The target is Glyoxalase domain-containing protein 5.

Target sequence: MLPLCRLLSRRAQVPSHLSRCLSDSRPPFRIQRLDHLVLTVRNLDKTIKFYTKVLGMEATTFKGGRKALSFGIQKINLHETGKEFEPKASLPTPGSADLCLITETPLTTVVQHLKVCGVPIEEGPVSRTGAVGEITSVYLRDPDHNLIEVSNYESNDKKN

Starting nanobody, numbered sequentially along the chain: EVQLVESGGGLVQAGGSLRLSCAASGSISSALKMGWYRQAPGKQRVVVASIDRRGDLEYSNSVKGRFTISRDNAKNTVYLQMNSLKPEDTAVYYCWLLGRDDKIYWGQGTQVTVSS

Computed backbone of the complex, before any changes:
Amino acid sequence: MLPLCRLLSRRAQVPSHLSRCLSDSRPPFRIQRLDHLVLTVRNLDKTIKFYTKVLGMEATTFKGGRKALSFGIQKINLHETGKEFEPKASLPTPGSADLCLITETPLTTVVQHLKVCGVPIEEGPVSRTGAVGEITSVYLRDPDHNLIEVSNYESNDKKN
Amino acid sequence: EVQLVESGGGLVQAGGSLRLSCAASGSISSALKMGWYRQAPGKQRVVVASIDRRGDLEYSNSVKGRFTISRDNAKNTVYLQMNSLKPEDTAVYYCWLLGRDDKIYWGQGTQVTVSS
Repeated sequence: MLPLCRLLSRRAQVPSHLSRCLSDSRPPFRIQRLDHLVLTVRNLDKTIKFYTKVLGMEATTFKGGRKALSFGIQKINLHETGKEFEPKASLPTPGSADLCLITETPLTTVVQHLKVCGVPIEEGPVSRTGAVGEITSVYLRDPDHNLIEVSNYESNDKKN
Repeated sequence: EVQLVESGGGLVQAGGSLRLSCAASGSISSALKMGWYRQAPGKQRVVVASIDRRGDLEYSNSVKGRFTISRDNAKNTVYLQMNSLKPEDTAVYYCWLLGRDDKIYWGQGTQVTVSS
């Protein structure tokens, strides 16, 4: 004699497809790129000096006095800790970022510039995995001890 | 594809003014962002000013208060009014446009030279 539960399971299987299959759906939109990030920093002037002098970013001002660091077609918006603009991260924390910045400049030139600036290289050059392939990277710290990786895809140019 | 042609560069004394123009070969009304970059001799190209589709403005701190970006969609032209010029402003100025195709279009550049 078959269990009654088994017979009911067989007959109730059609509705189960409707209740579970929507989790497999792709969203009806596409993300194109990362436009900007926000860093919360202890000192705006120190951060601006570091990113302009060491990393060659351009300091900009928008919306009546807000500060950013421009590079390429992207930017890093800056908030000073305790003076953040809304909306903001739930826990805006100086030193909590780990960023990878891509350059087409040969990494040997980057390393030499960091030495001239007196900026310690914490690690590298070393091989790492980037978003679209292998990169060569050097690591350094900004004024809030955020980890900054400067990387080049040139090491991935396999001549075949 | 959009072609950009800058004009209005030249030699000017410190404290003087210039107005740069950038004529686009197509409609600029759909561009995501437009603006000006500059490149001084031996340096990398850096942002000067930009304007987005909503008209929101952004300026390099080195030019804020002295330079004004504007656009005229009917003429497909973006402008850079440069006042209180300094020798440090000497550079090749490039118009640029970020299209809806996520491509950046650059002009040929116009030389600005500020004598002390």

All structures and effects on binding described here are computed predictions, not measurements.

The first variant changes I to V at position 104, in the binder's CDR3, and the modelled interface improves. Both side chains rest against the target's loop residue I73. Valine keeps this hydrophobic contact with one carbon fewer, so it may simply fit more comfortably, although no new interaction accounts for the gain. This variant becomes the template.

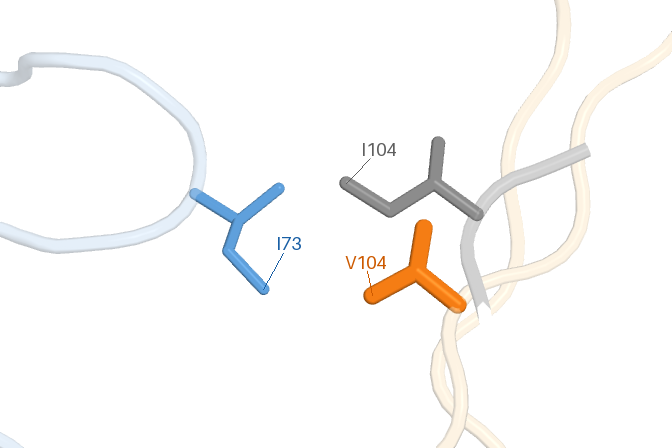
I to V at binder position 104 beside target I73, with the old side chain in gray, the new one in orange and the target in blue. Only one of the repeated predictions is pictured each time, with dashes for its possible hydrogen bonds; a bond that most other predictions lack is treated as absent in the text.

Changing E to I at position 58, in CDR2, ranks far worse. The binder's glutamate lies against target strand residues T60 and F62, hydrogen bonds to T60 and forms a salt bridge with target K75. Isoleucine can make neither polar interaction, and the variant cannot be placed reliably on the target. The template keeps E58.

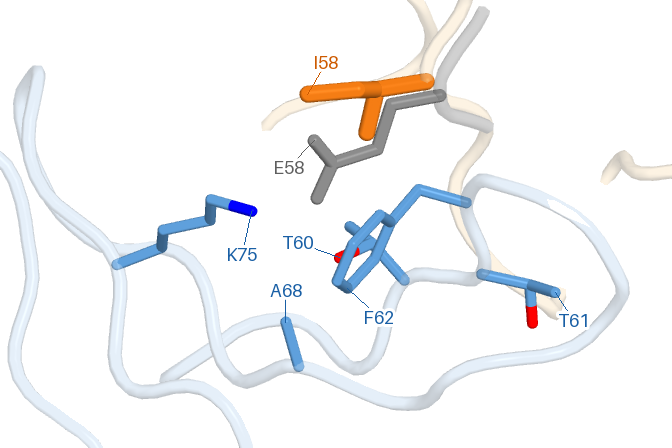
E to I at binder position 58, with target T60, T61, F62, A68 and K75.

L to Y at position 98, in CDR3, probably ranks worse and is not adopted. Leucine only grazes target R33, whereas tyrosine hydrogen bonds to it. Elsewhere, binder Q44 loses a hydrogen bond to the backbone of target G56, so the local gain may come at a cost to the overall fit.

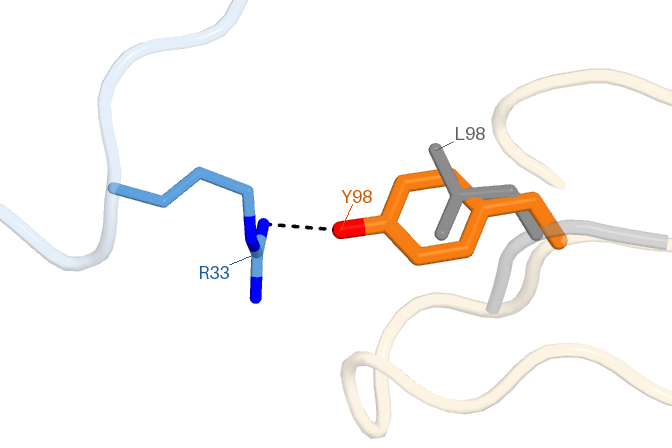
L to Y at binder position 98, with target R33.

In CDR1, L to A at position 32 is predicted to be harmless, with no clear gain. The leucine makes only a faint contact with target R33, and alanine has no consistent partner. Binder V47 also loses contact with target S70, but neither loss seems to matter much. The template retains L32.

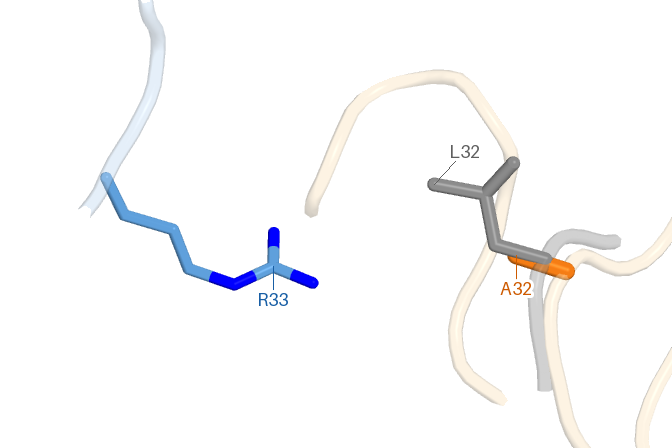
L to A at binder position 32, with target R33.

With E to N at position 58, the modelled interface deteriorates sharply. Asparagine can form hydrogen bonds, but it is shorter than glutamate and has no charge to pair with target K75. No dependable binding arrangement emerges, which suggests that polarity alone is insufficient here. The change is dropped.

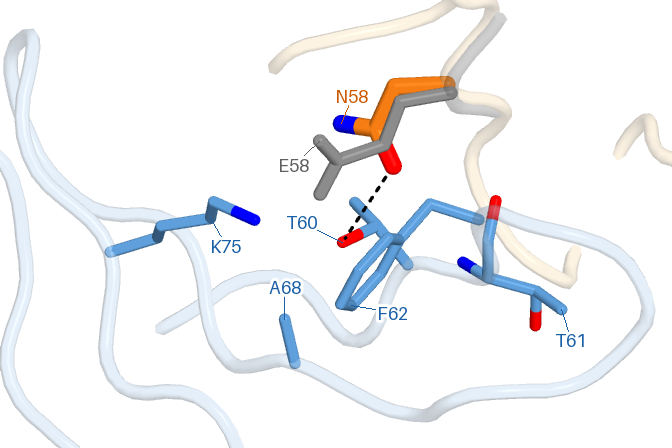
E to N at binder position 58, with target T60, T61, F62, A68 and K75.

D to G at position 102, in CDR3, is predicted to be harmful, though with some doubt. In the template, the aspartate touches target Q32 and forms a salt bridge with target R33. Glycine offers only a backbone hydrogen bond to R33, plausibly a poor substitute for the charge pair. D102 stays.

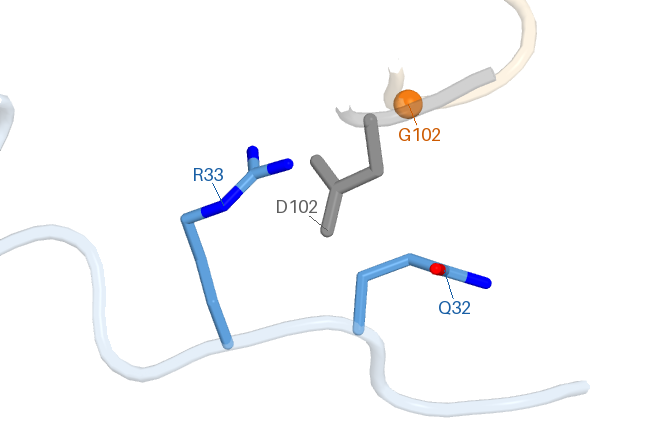
D to G at binder position 102, with target Q32 and R33.

The variant with L to W at position 57, in CDR2, ranks better. Leucine brushes target T61, F62 and K63 without engaging any of them firmly, while tryptophan settles against F62. Its broad indole ring probably gives that aromatic side chain a more substantial partner. W57 joins V104 in the template.

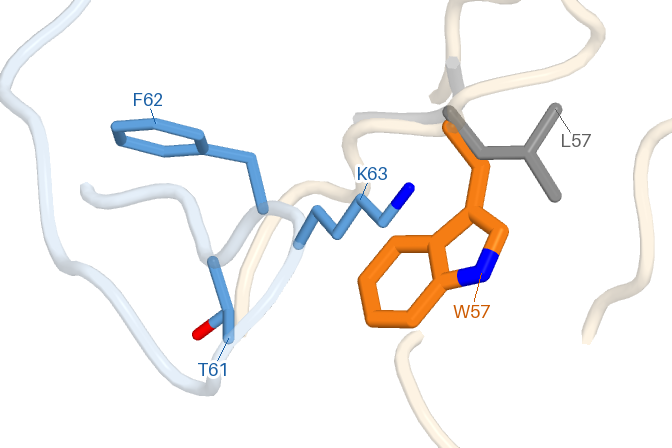
L to W at binder position 57, with target T61, F62 and K63.

E to S at position 58 is predicted to be very harmful. The short serine only skims target T60, T61 and F62, making neither the hydrogen bond to T60 nor the salt bridge to K75. In the binder's framework, Y37 also loses its packing against target G72, and V47 its contact with target S70. The disturbance thus appears to spread beyond CDR2, and the template is unchanged.

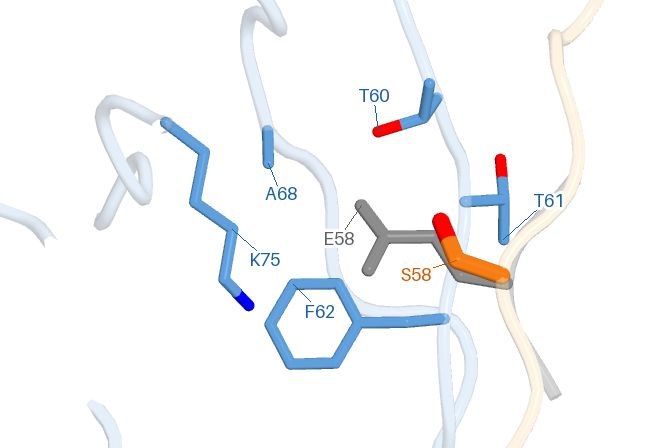
E to S at binder position 58, with target T60, T61, F62, A68 and K75.

Changing E to T at position 58 ranks much worse. Threonine does sit against target T60 and F62, but the hydrogen bond and the salt bridge are both gone. Covering this patch seems insufficient without glutamate's polar interactions, and the variant is set aside.

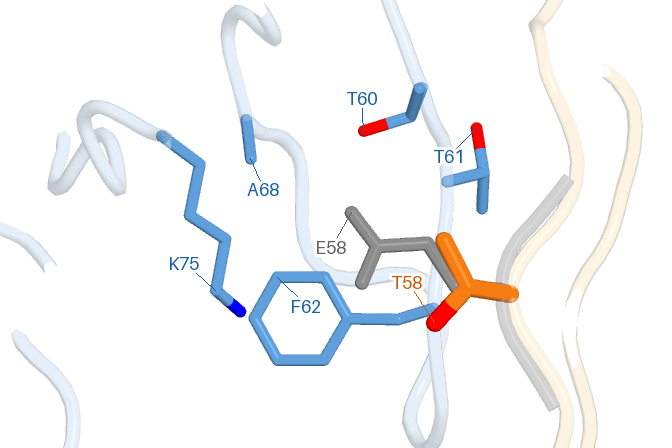
E to T at binder position 58, with target T60, T61, F62, A68 and K75.

With L to R at position 98, the modelled interface improves. The contacts do not explain why: a marginal contact with target R33 gives way to two positive charges near each other, which would ordinarily be unfavorable. R98 is carried into the template alongside W57 and V104.

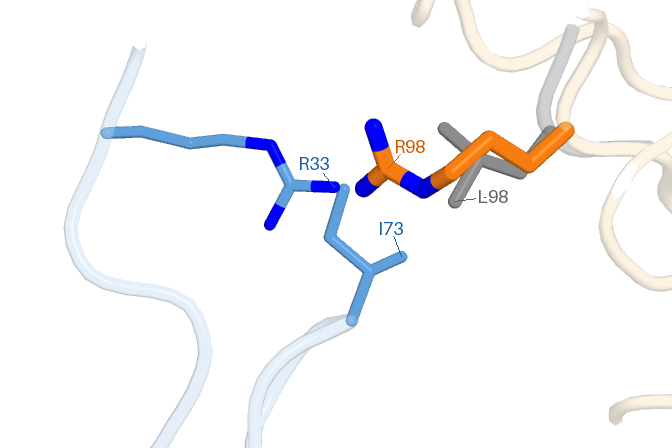
L to R at binder position 98, with target R33 and I73.

E to Q at position 58 ranks far worse and is rejected. Glutamine has nearly the shape of glutamate, and it preserves both the hydrogen bond to target T60 and the packing against T60 and F62. The salt bridge with target K75 disappears, however, and binder K33 no longer lies near that lysine. So close a substitution points strongly to the negative charge as the essential feature.

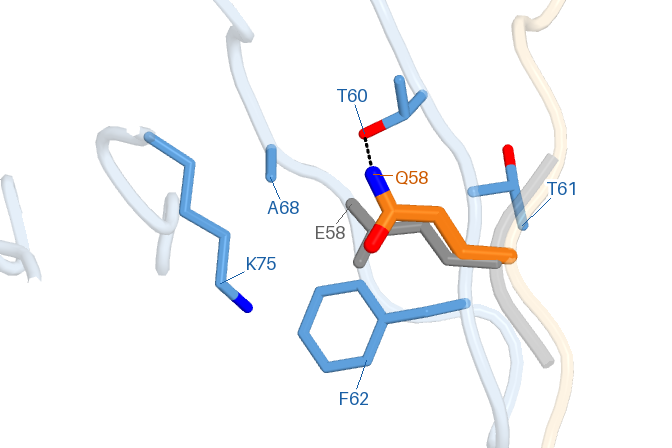
E to Q at binder position 58, with target T60, T61, F62, A68 and K75.

When the change is Y to R at position 59, in CDR2, the modelled interface deteriorates badly. The main-chain hydrogen bond to target T61 survives, but binder W57 loses its contact with target F62. Binder K64 leaves target T61 and comes near the positively charged target K67, while binder R98 gains contact with target R33. The tyrosine side chain may therefore serve to hold its neighbors in position. The template keeps Y59.

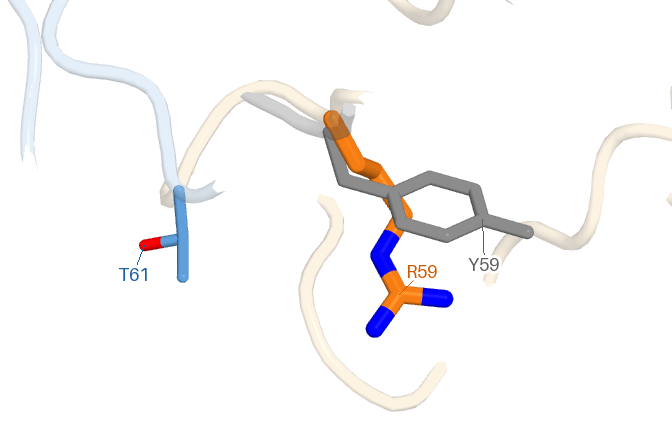
Y to R at binder position 59, with target T61.

E to G at position 58 is predicted to be severely harmful. Removing the side chain leaves nothing to meet target T60, F62 or K75, and glycine may also loosen the binder's backbone. The model finds no convincing placement for this variant, so glutamate remains.

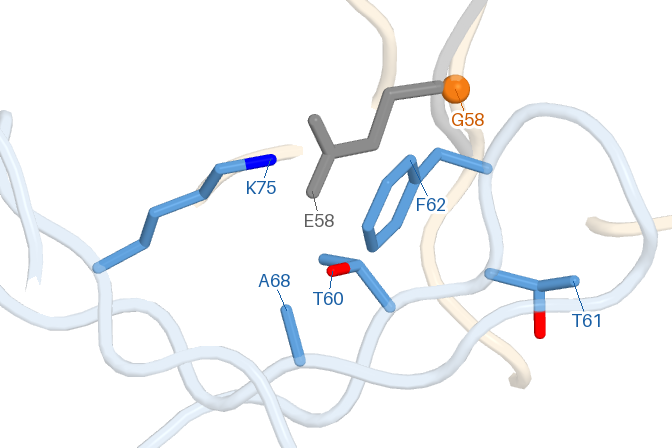
E to G at binder position 58, with the variant laid onto the template's pose beside target T60, T61, F62, A68 and K75.

The variant with D to S at position 102 ranks much worse and is discarded. In the current template, aspartate both lies against target R33 and pairs with its charge, whereas serine makes only a hydrogen bond to it. As with glycine, a neutral hydrogen bond appears unable to replace the salt bridge.

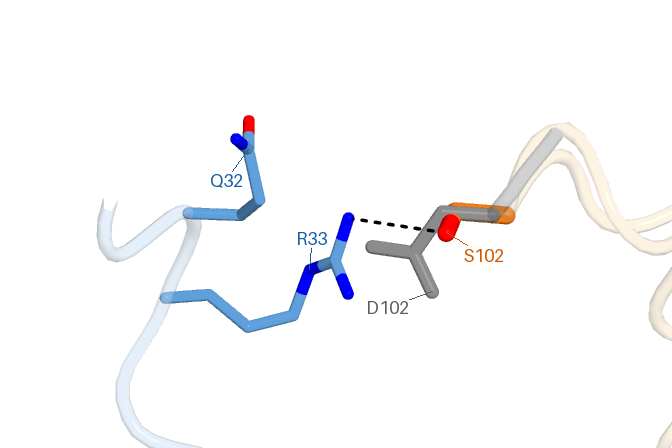
D to S at binder position 102, with target Q32 and R33.

R to E at position 98 ranks worse. The new glutamate turns an apparent repulsion into a salt bridge with target R33, but binder D102 loses its own bridge to that arginine and gains contact with target Q32. The two acids may compete for one partner, so that the change only relocates a charge pair. The template keeps R98.

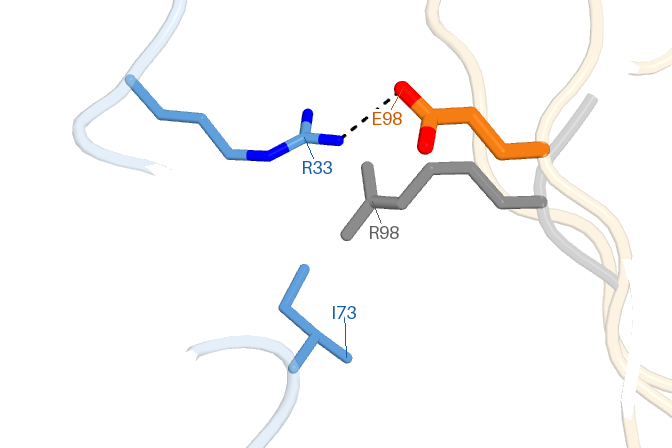
R to E at binder position 98, with target R33 and I73.

With W to Y at position 57, the modelled interface deteriorates greatly. Tryptophan's firm contact with target F62 gives way to glancing contacts with T61, F62 and K63, much like those of the original leucine. Binder K64 also approaches the similarly charged target K67. An aromatic ring alone is apparently not enough, and the size or shape of the indole probably matters. W57 is retained.

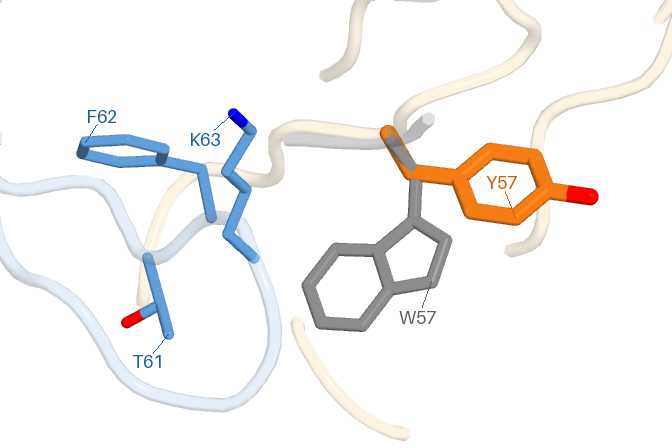
W to Y at binder position 57, with target T61, F62 and K63.

The best design carries three changes: L to W at position 57, L to R at position 98 and I to V at position 104. It ranks far better than the starting nanobody, and its interface is predicted with confidence.

Final sequence: EVQLVESGGGLVQAGGSLRLSCAASGSISSALKMGWYRQAPGKQRVVVASIDRRGDWEYSNSVKGRFTISRDNAKNTVYLQMNSLKPEDTAVYYCWLRGRDDKVYWGQGTQVTVSS

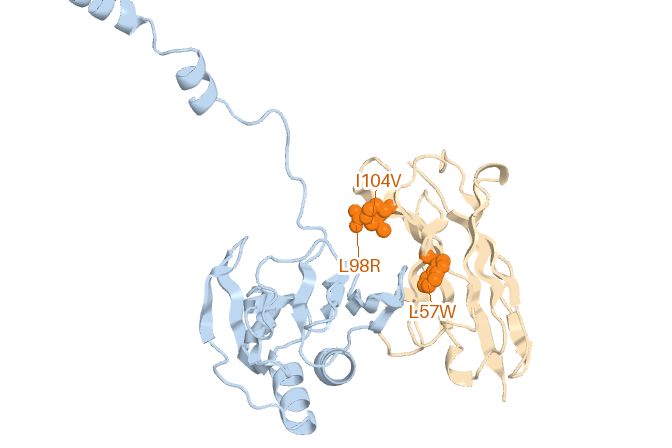
The final complex, with the target in pale blue, the binder in pale orange and the side chains that differ from the start as orange spheres.

For this target, the predictions favor a binder anchored along the strand from A59 to K63, with acids facing the nearby basic residues. The clearest requirement is glutamate at binder position 58, reaching target T60, F62 and K75 together. Every replacement tried ranks far worse, even glutamine. On either side, the models prefer tryptophan at position 57, against target F62, and tyrosine over arginine at position 59. In CDR3 they favor aspartate at position 102 for target R33 and the compact, hydrophobic valine at position 104 for target I73. Arginine is the best residue tried at position 98, for reasons the contacts leave open, while position 32 tolerates alanine.

Other modelled contacts are untested but sensible to preserve. Binder N61 hydrogen bonds to target A59 and T61, binder D56 pairs with target K63, and binder Y37 and W106 meet target G72 and I73, respectively. Binder V46, V47 and S60 surround the target's own E58.

The predictions argue against neutralizing binder E58 or D102, replacing W57 with a smaller residue, or adding a second acid at position 98. They also caution against judging a change by one new hydrogen bond or salt bridge, since either can come with the loss of an existing contact.